Designing an antibody Fv against TFB5

This site asks a binder to cover greasy side chains and exposed strand backbone while accommodating the acidic and basic groups scattered around them. The target was General transcription and DNA repair factor IIH subunit TFB5, from Neocallimastigaceae. All structures and binding effects here were computed, not measured, and may be mistaken.

Target sequence: MVKAQKGALIEVSDPTVKSVLLELDDEHHFIIKDLDETHVFVNSIAVDMIRDKLDKIMEDNTYKILEE

Starting Fv: VH: QVQLVESGGNVVQPGRSLRLSCTASGFTFSDSFMHWVRQAPDKGLEWVAIIFGRVSQQFYADSVKGRFTISRDNSKDTLYLQMNSLRAEDTAVYYCAKDDDDYEYYTPMDVWGQGTTVTVSS VL: DIQMTQSPSTLSASVGDRVTITCRASQSIRYGLAWYQQKPGKAPKLLIYKASTLQSGVPSRFSGSGSGTEFTLTISGLQPDDFATYYCQQDKRLYTFGQGTKVEIK

In silico complex, binder last:
């Protein structure tokens, strides 16, 4: 039996942070849907990698991850 | 059997408000993304809004942003569309649709209701 | 915003014909495209998703192809039940439908 695979919503503080996610996506292909200037829906498998990369580049409170 | 039934369509004057409902059955409502899609008379389909299943997040087409609010009550398996400041161009059949959020076996808008008609005129 | 342009707007065909409908996106949507069939007075019915995956219960005479910015829906051996309006829809950046293609009897 195949289980449903859930995604995660990433909310960013501004479109500049989203541009970083779009650049990472060129390599890793984790974005399922581009929703608006501050929101993307991603494969939940990629959440830890995304958090690790953003934490090294970004200041606190520049993004929030909500798992569906 | 998966089923969606819309209600609340009516004839109203410009500037008025209307609330549509969509009752779901036959699936775990809280796991699904839900949409409103509309179709003006003799026109094509226009996506209106999406609401996420468990995460409280909604997104809108530019044409309705600020005027329409999509919401859901997972305890009642019901989807809503609050339509404020209605305009003549909002005249359409409004469909609710189910979107499966399983990206491996994704089937976008695989179940639709039969629609409810909104007419905005003097 | 991603614009979706369908062609032709109207297509006249006979039963048995091979029919091809084209959908173009204003920017790459990779494989994020679905096709819907709609008959007058009825809700749309999903035919194809992820550009080429046939929805369960849809006849095999329907097929989809393409990626990036250009996509096609092909009906091989048109049947009377296939006279309808067809819409493409991208789901990569929110949701946008094409303007529709009406397939009617020649």
């Amino acid at each position: 039996m195949v289980k449903a695979q859930k995604g995660a919503l990433i909310e960013v503080s501004d479109p500049t942070v989203k541009s970083v996610l779009l650049e990472l996506d060129d390599e890793h292909h984790f974005i399922i849907k581009d929703l608006d200037e501050t929101h993307v829906f991603v494969n939940s498998i990629a959440v830890d990698m995304i958090r690790d990369k953003l934490d090294k580049i970004m200041e606190d409170n520049t993004y929030k991850i909500l798992e569906e | 059997q998966v089923q969606l039934v819309e209600s609340g369509g009516n004839v109203v004057q410009p500037g008025r408000s209307l609330r549509l409902s969509c009752t779901a059955s036959g699936f775990t409502f809280s796991d699904s993304f839900m949409h409103w899609v509309r179709q003006a008379p003799d026109k094509g389909l226009e996506w209106v809004a999406i609401i996420f299943g468990r995460v409280s997040q909604q997104f809108y087409a530019d044409s309705v942003k600020g005027r329409f609010t999509i919401s859901r009550d997972n305890s009642k398996d019901t989807l809503y569309l609050q339509m404020n400041s209605l305009r003549a161009e909002d005249t359409a059949v409004y469909y609710c649709a189910k979107d499966d959020d399983d990206y491996e076996y994704y089937t976008p808008m695989d179940v639709w209701g039969q629609g409810t008609t909104v007419t905005v005129s003097s | 915003d991603i614009q979706m342009t369908q062609s032709p707007s109207t297509l006249s065909a006979s039963v048995g014909d091979r029919v091809t409908i084209t959908c173009r996106a204003s920017q790459s949507i990779r494989y994020g495209l679905a096709w819907y069939q709609q008959k007058p007075g009825k809700a749309p019915k999903l035919l194809i998703y992820k550009a080429s995956t046939l929805q369960s219960g849809v006849p095999s005479r329907f097929s989809g192809s393409g990626s990036g910015t250009e996509f096609t829906l092909t009906i091989s051996g048109l049947q009377p039940d296939d006279f309808a309006t067809y819409y493409c829809q991208q789901d990569k950046r929110l949701y946008t439908f094409g303007q529709g293609t009406k397939v009617e009897i020649k």

Numbering runs sequentially along each chain, not by an antibody scheme. Binder residues are marked VH or VL, and unmarked residues belong to the target.

Round 1 changed VL aspartate 91 to glutamate, at a CDR-L3 position that only grazed Ile32 and Lys33. With this mutation, the binder was predicted to bind just as tightly. Glutamate grazed the same residues, so its extra reach apparently added nothing. The starting design remained the current lead.

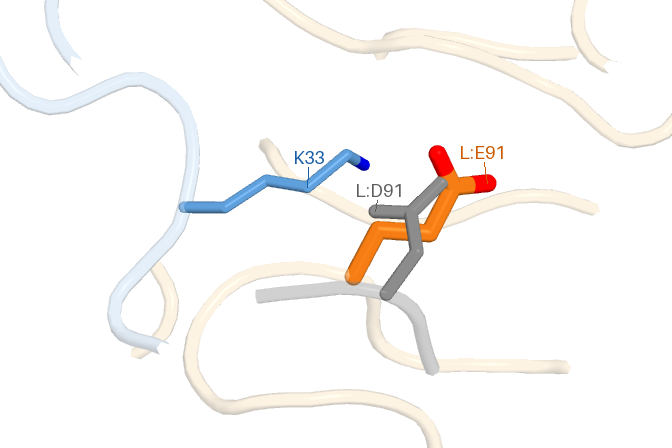
VL aspartate 91 to glutamate near Lys33, with old side chains gray, new ones orange and target residues blue throughout the close-ups. The close-ups each come from a single predicted structure, whose polar contacts are dashed; the description keeps to bonds found in a majority of the models.

Round 2 changed VH tyrosine 103 to tryptophan in CDR-H3, where the tyrosine rested against Gln5, Ile32 and Asn43. The modelled complex was looser than with the current lead. Tryptophan only brushed Lys3 and Gln5, and VH Phe52 lost Leu35, suggesting that the larger ring fitted poorly and disturbed packing elsewhere.

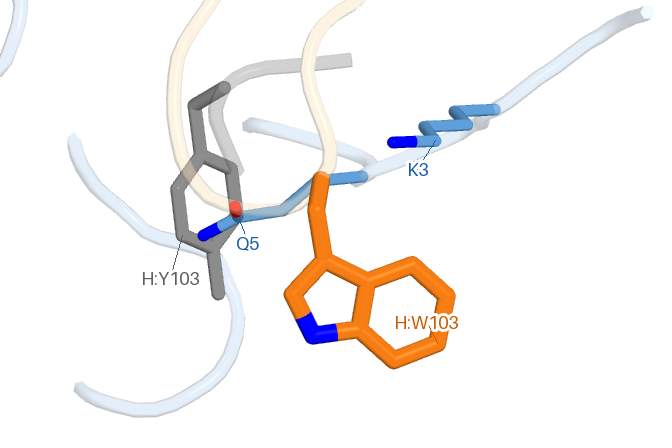
VH tyrosine 103 to tryptophan near Lys3 and Gln5, with the old binder overlaid on the new pose.

Round 3 changed VH aspartate 101 to histidine. This CDR-H3 aspartate formed a salt bridge with Lys6 but also sat near the like charge of Glu68. Against the current lead, the mutation won on predicted binding and was kept. Histidine gave up the bridge and lay against Phe41. In this pose, escaping repulsion from Glu68 may have outweighed that loss.

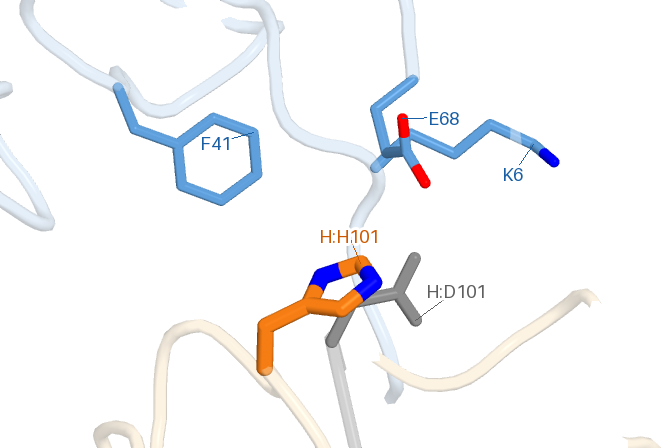
VH aspartate 101 to histidine, with Lys6, Phe41 and Glu68.

Round 4 combined VH phenylalanine 52 to tyrosine, VH aspartate 102 to glutamate and VH glutamate 104 to methionine. VH Phe52, in CDR-H2, packed against Leu9, Leu35, Phe41 and Glu68, while VH Asp102 touched Ala4 and VH Glu104 had no lasting contact. This binder badly underperformed the current lead in the predictions. No reliable pose emerged, and this round alone could not separate the mutations' effects.

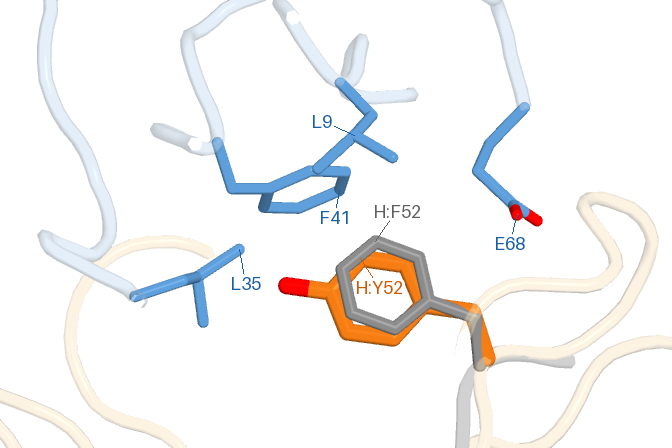
The VH phenylalanine 52 to tyrosine site, with Leu9, Leu35, Phe41 and Glu68.

Round 5 changed VL aspartate 91 to tyrosine. By now the aspartate made a backbone hydrogen bond to Lys33. With tyrosine, the binder was expected to bind less tightly. The position lost steady contact, and packing on Lys33 shifted from VH Thr107 and VL Tyr95 to VH Phe33, with a new salt bridge from VH Asp99. VH Phe52 also lost Glu68. Unlike glutamate, the bulky ring probably forced an unfavorable rearrangement.

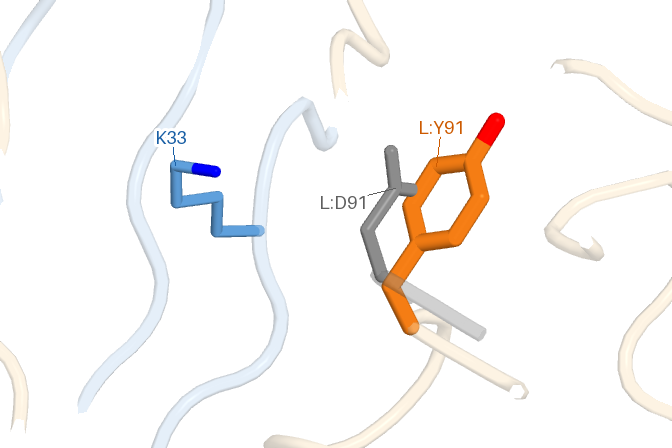
VL aspartate 91 to tyrosine, with Lys33.

Round 6 changed VH tyrosine 105 to lysine, at a CDR-H3 position then making no consistent contact. The computed complex was about as tight as with the current lead, which stayed. Lysine found no partner either. VH Tyr103 gained a backbone hydrogen bond with Gln5 while VH His101 left Phe41, perhaps an even trade.

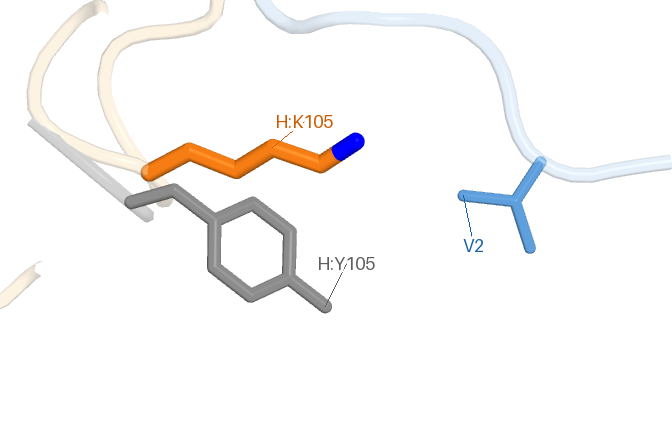
VH tyrosine 105 to lysine, with Val2.

Round 7 changed VL arginine 93 to lysine in CDR-L3. The arginine leaned on Asp34 but lay close to positively charged Lys18. Lysine beat the current lead on predicted binding and was carried forward. It kept the Asp34 contact without approaching Lys18, so the shorter side chain probably eased repulsion.

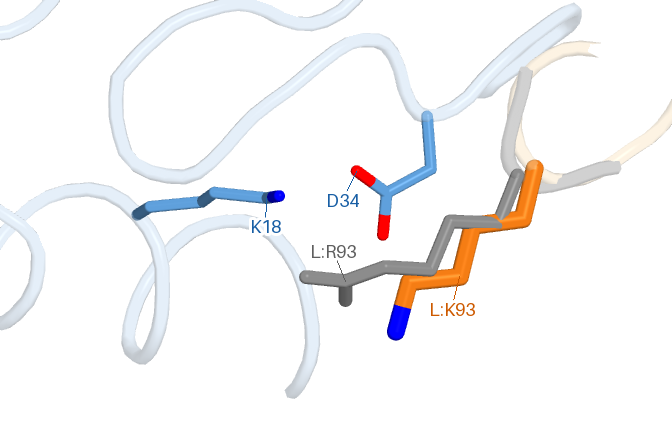
VL arginine 93 to lysine, with Lys18 and Asp34.

Round 8 tested VH phenylalanine 52 to tyrosine alone, where the ring met Leu9, Leu35, Phe41 and Glu68. In the model, this binder fell far short of the current lead. Tyrosine kept those neighbors, but VH Gly53 lost its backbone hydrogen bond to Glu68. A hydroxyl is costly to bury in a mostly greasy patch, and it may also have nudged the loop.

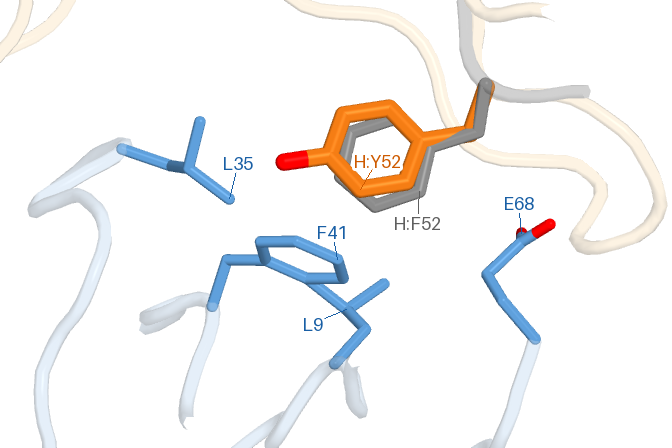
VH phenylalanine 52 to tyrosine, with Leu9, Leu35, Phe41 and Glu68.

Round 9 changed VH phenylalanine 33 to threonine, replacing a CDR-H1 ring that contacted Phe41 and Glu68. The binder was predicted to hold the target equally well, and the current lead stood. Threonine hardly reached Glu68, and VH Phe52 lost Leu9, but VL Arg30 picked up His29. An aromatic ring seemed dispensable here.

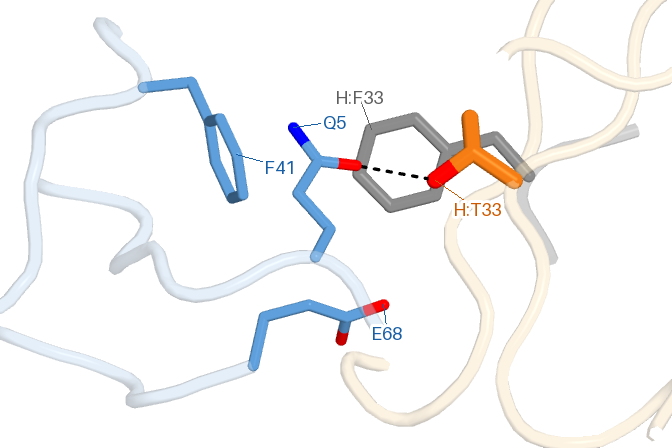
VH phenylalanine 33 to threonine, with Gln5, Phe41 and Glu68.

Round 10 combined VH phenylalanine 33 to isoleucine, VH aspartate 99 to threonine and VL tyrosine 31 to lysine. Only the phenylalanine had steady contacts, with Phe41 and Glu68. The modelled complex was tighter, and this design became the current lead. Isoleucine retained Phe41, while the other two positions still had no stable partner. VH Phe59 gained Leu9, VL Arg30 gained His29, and VL Leu94 added a backbone hydrogen bond to Lys33. The Fv may have seated better overall, but no single mutation could be credited.

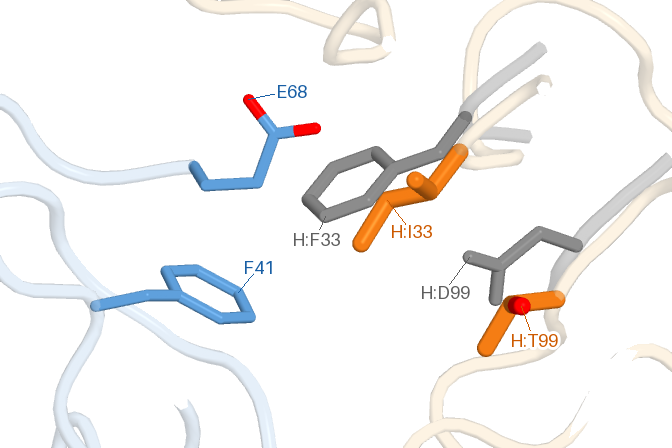
VH phenylalanine 33 to isoleucine and VH aspartate 99 to threonine, with Phe41 and Glu68.

Round 11 tried VH phenylalanine 52 to tyrosine in this new background, where the ring still touched Leu9, Leu35, Phe41 and Glu68. It lost heavily to the current lead on predicted binding. No dependable pose was found, again consistent with a patch that tolerates the hydroxyl poorly.

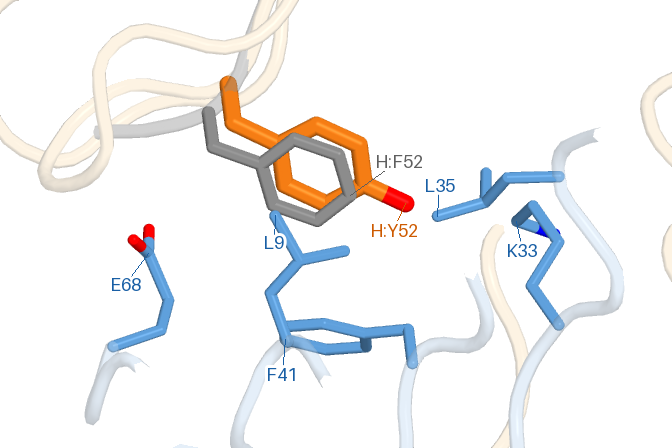
VH phenylalanine 52 to tyrosine, with Leu9, Lys33, Leu35, Phe41 and Glu68.

Round 12 changed VH tyrosine 105 to phenylalanine. The tyrosine had by then settled against Phe30 and Asn43. Computationally, this binder performed like the current lead and was not adopted. Phenylalanine kept both contacts, so the hydroxyl probably contributed little.

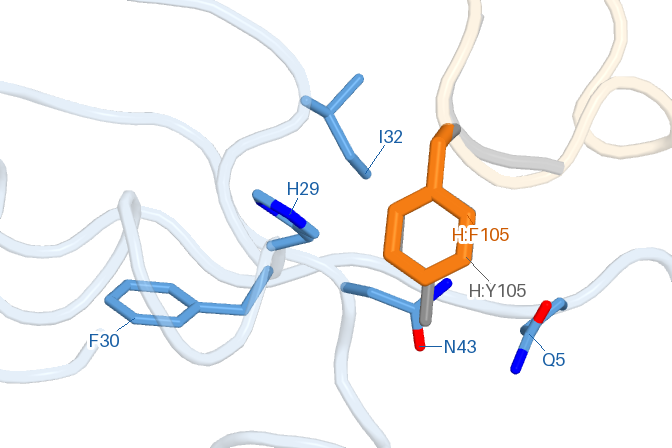
VH tyrosine 105 to phenylalanine, with Gln5, His29, Phe30, Ile32 and Asn43.

Round 13 combined VH isoleucine 33 to lysine, VH phenylalanine 59 to valine and VH aspartate 102 to lysine. VH Ile33 touched Phe41, VH Phe59 in CDR-H2 covered Leu9, Leu35, Asp36 and His39, and VH Asp102 skimmed Ala4. With these mutations, the binder was expected to bind far less tightly. It had no convincing pose. Placing a charge by Phe41 or shrinking a well-packed ring could each have hurt, but neither was isolated.

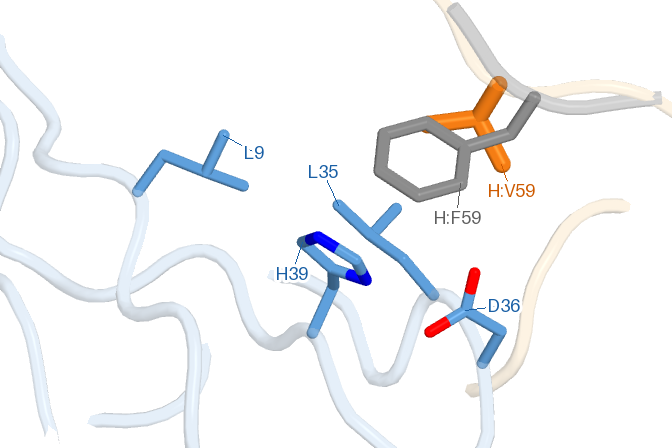
The VH phenylalanine 59 to valine site, with Leu9, Leu35, Asp36 and His39.

Round 14 combined VH phenylalanine 59 to tyrosine, VH tyrosine 105 to phenylalanine and VL lysine 92 to arginine. VH Phe59 contacted Leu9, Leu35, Asp36 and His39, VH Tyr105 touched Phe30 and Asn43, and VL Lys92 hydrogen-bonded to the backbones of Ile32 and Asp34. The predicted complex was looser than with the current lead. VH Tyr59 lost Leu9 and VH Phe105 lost Phe30. VL Arg92 gained a salt bridge with Asp25 and swapped Ile32 for Ile31, while VL Arg30 lost its hydrogen bond to His29. Since VH Phe105 had been neutral alone, the other two mutations were likelier causes.

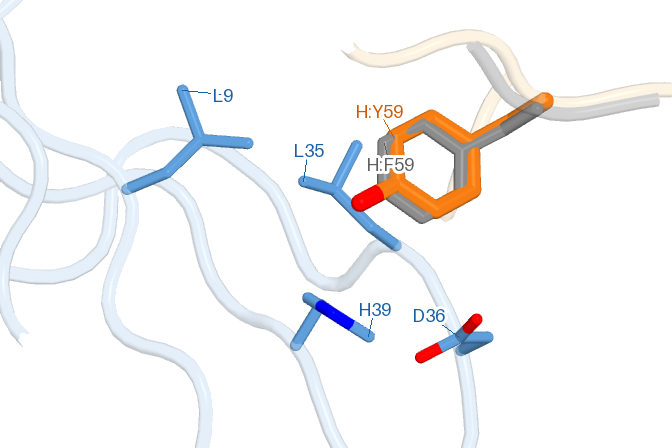
VH phenylalanine 59 to tyrosine, with Leu9, Leu35, Asp36 and His39.

Round 15 returned VH histidine 101 to aspartate. The histidine now shared a backbone hydrogen bond with Gln5. The reversal tied with the current lead on predicted binding, so histidine stayed. Aspartate only grazed Lys3, Ala4 and Gln5, and VL Lys92 lost its bond to Ile32. Aspartate no longer sat close to Glu68, which may explain why histidine's earlier advantage disappeared.

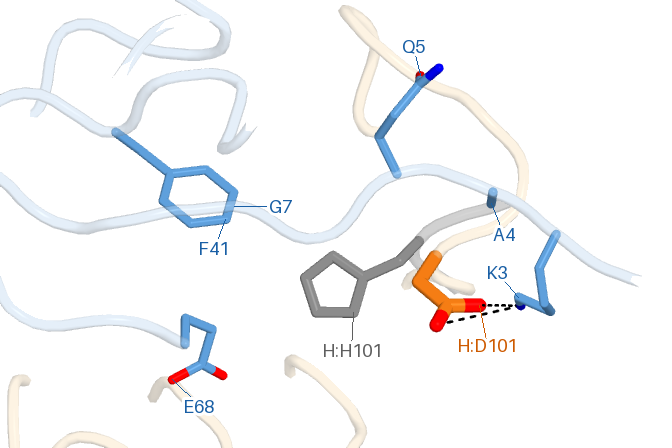
VH histidine 101 to aspartate, with Lys3, Ala4, Gln5, Gly7, Phe41 and Glu68.

The best design came from round 10, with a confidently modelled interface and far better predicted binding than the start. It carried the new residues VH Ile33, VH Thr99, VH His101, VL Lys31 and VL Lys93.

Final Fv: VH: QVQLVESGGNVVQPGRSLRLSCTASGFTFSDSIMHWVRQAPDKGLEWVAIIFGRVSQQFYADSVKGRFTISRDNSKDTLYLQMNSLRAEDTAVYYCAKTDHDYEYYTPMDVWGQGTTVTVSS VL: DIQMTQSPSTLSASVGDRVTITCRASQSIRKGLAWYQQKPGKAPKLLIYKASTLQSGVPSRFSGSGSGTEFTLTISGLQPDDFATYYCQQDKKLYTFGQGTKVEIK

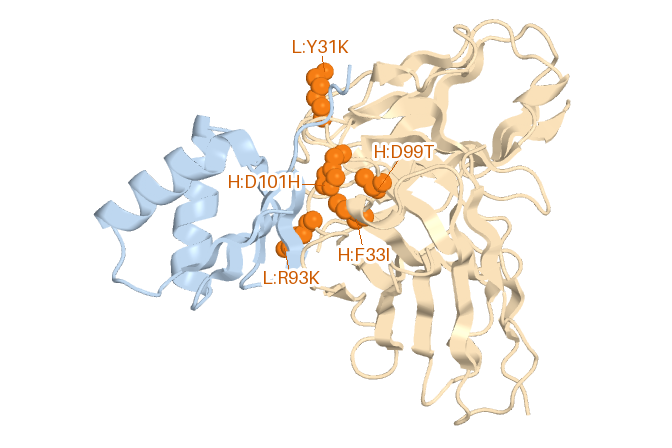
The whole final complex, with the target pale blue, the binder pale orange and side chains that differ from the start as orange spheres.

The predictions favor nonpolar cover over Leu9, Leu35 and Phe41, above all from VH Phe52, supported by VH Phe59 and a residue such as VH Ile33. They also favor keeping the backbone hydrogen bonds from VH residues 53 to 55 to Glu68, and from CDR-L3 to Lys33 and Asp34. VH Thr107 and VL Tyr95 flanked Lys33, VL Arg30 paired with Asp25 and Asp26, and lysine suited VL position 93 better than arginine. VH positions 101 and 105 were more forgiving. The predictions argue against a hydroxyl on VH Phe52, tryptophan at VH position 103, tyrosine at VL position 91, and like charges close to Lys18 or, less certainly, Glu68.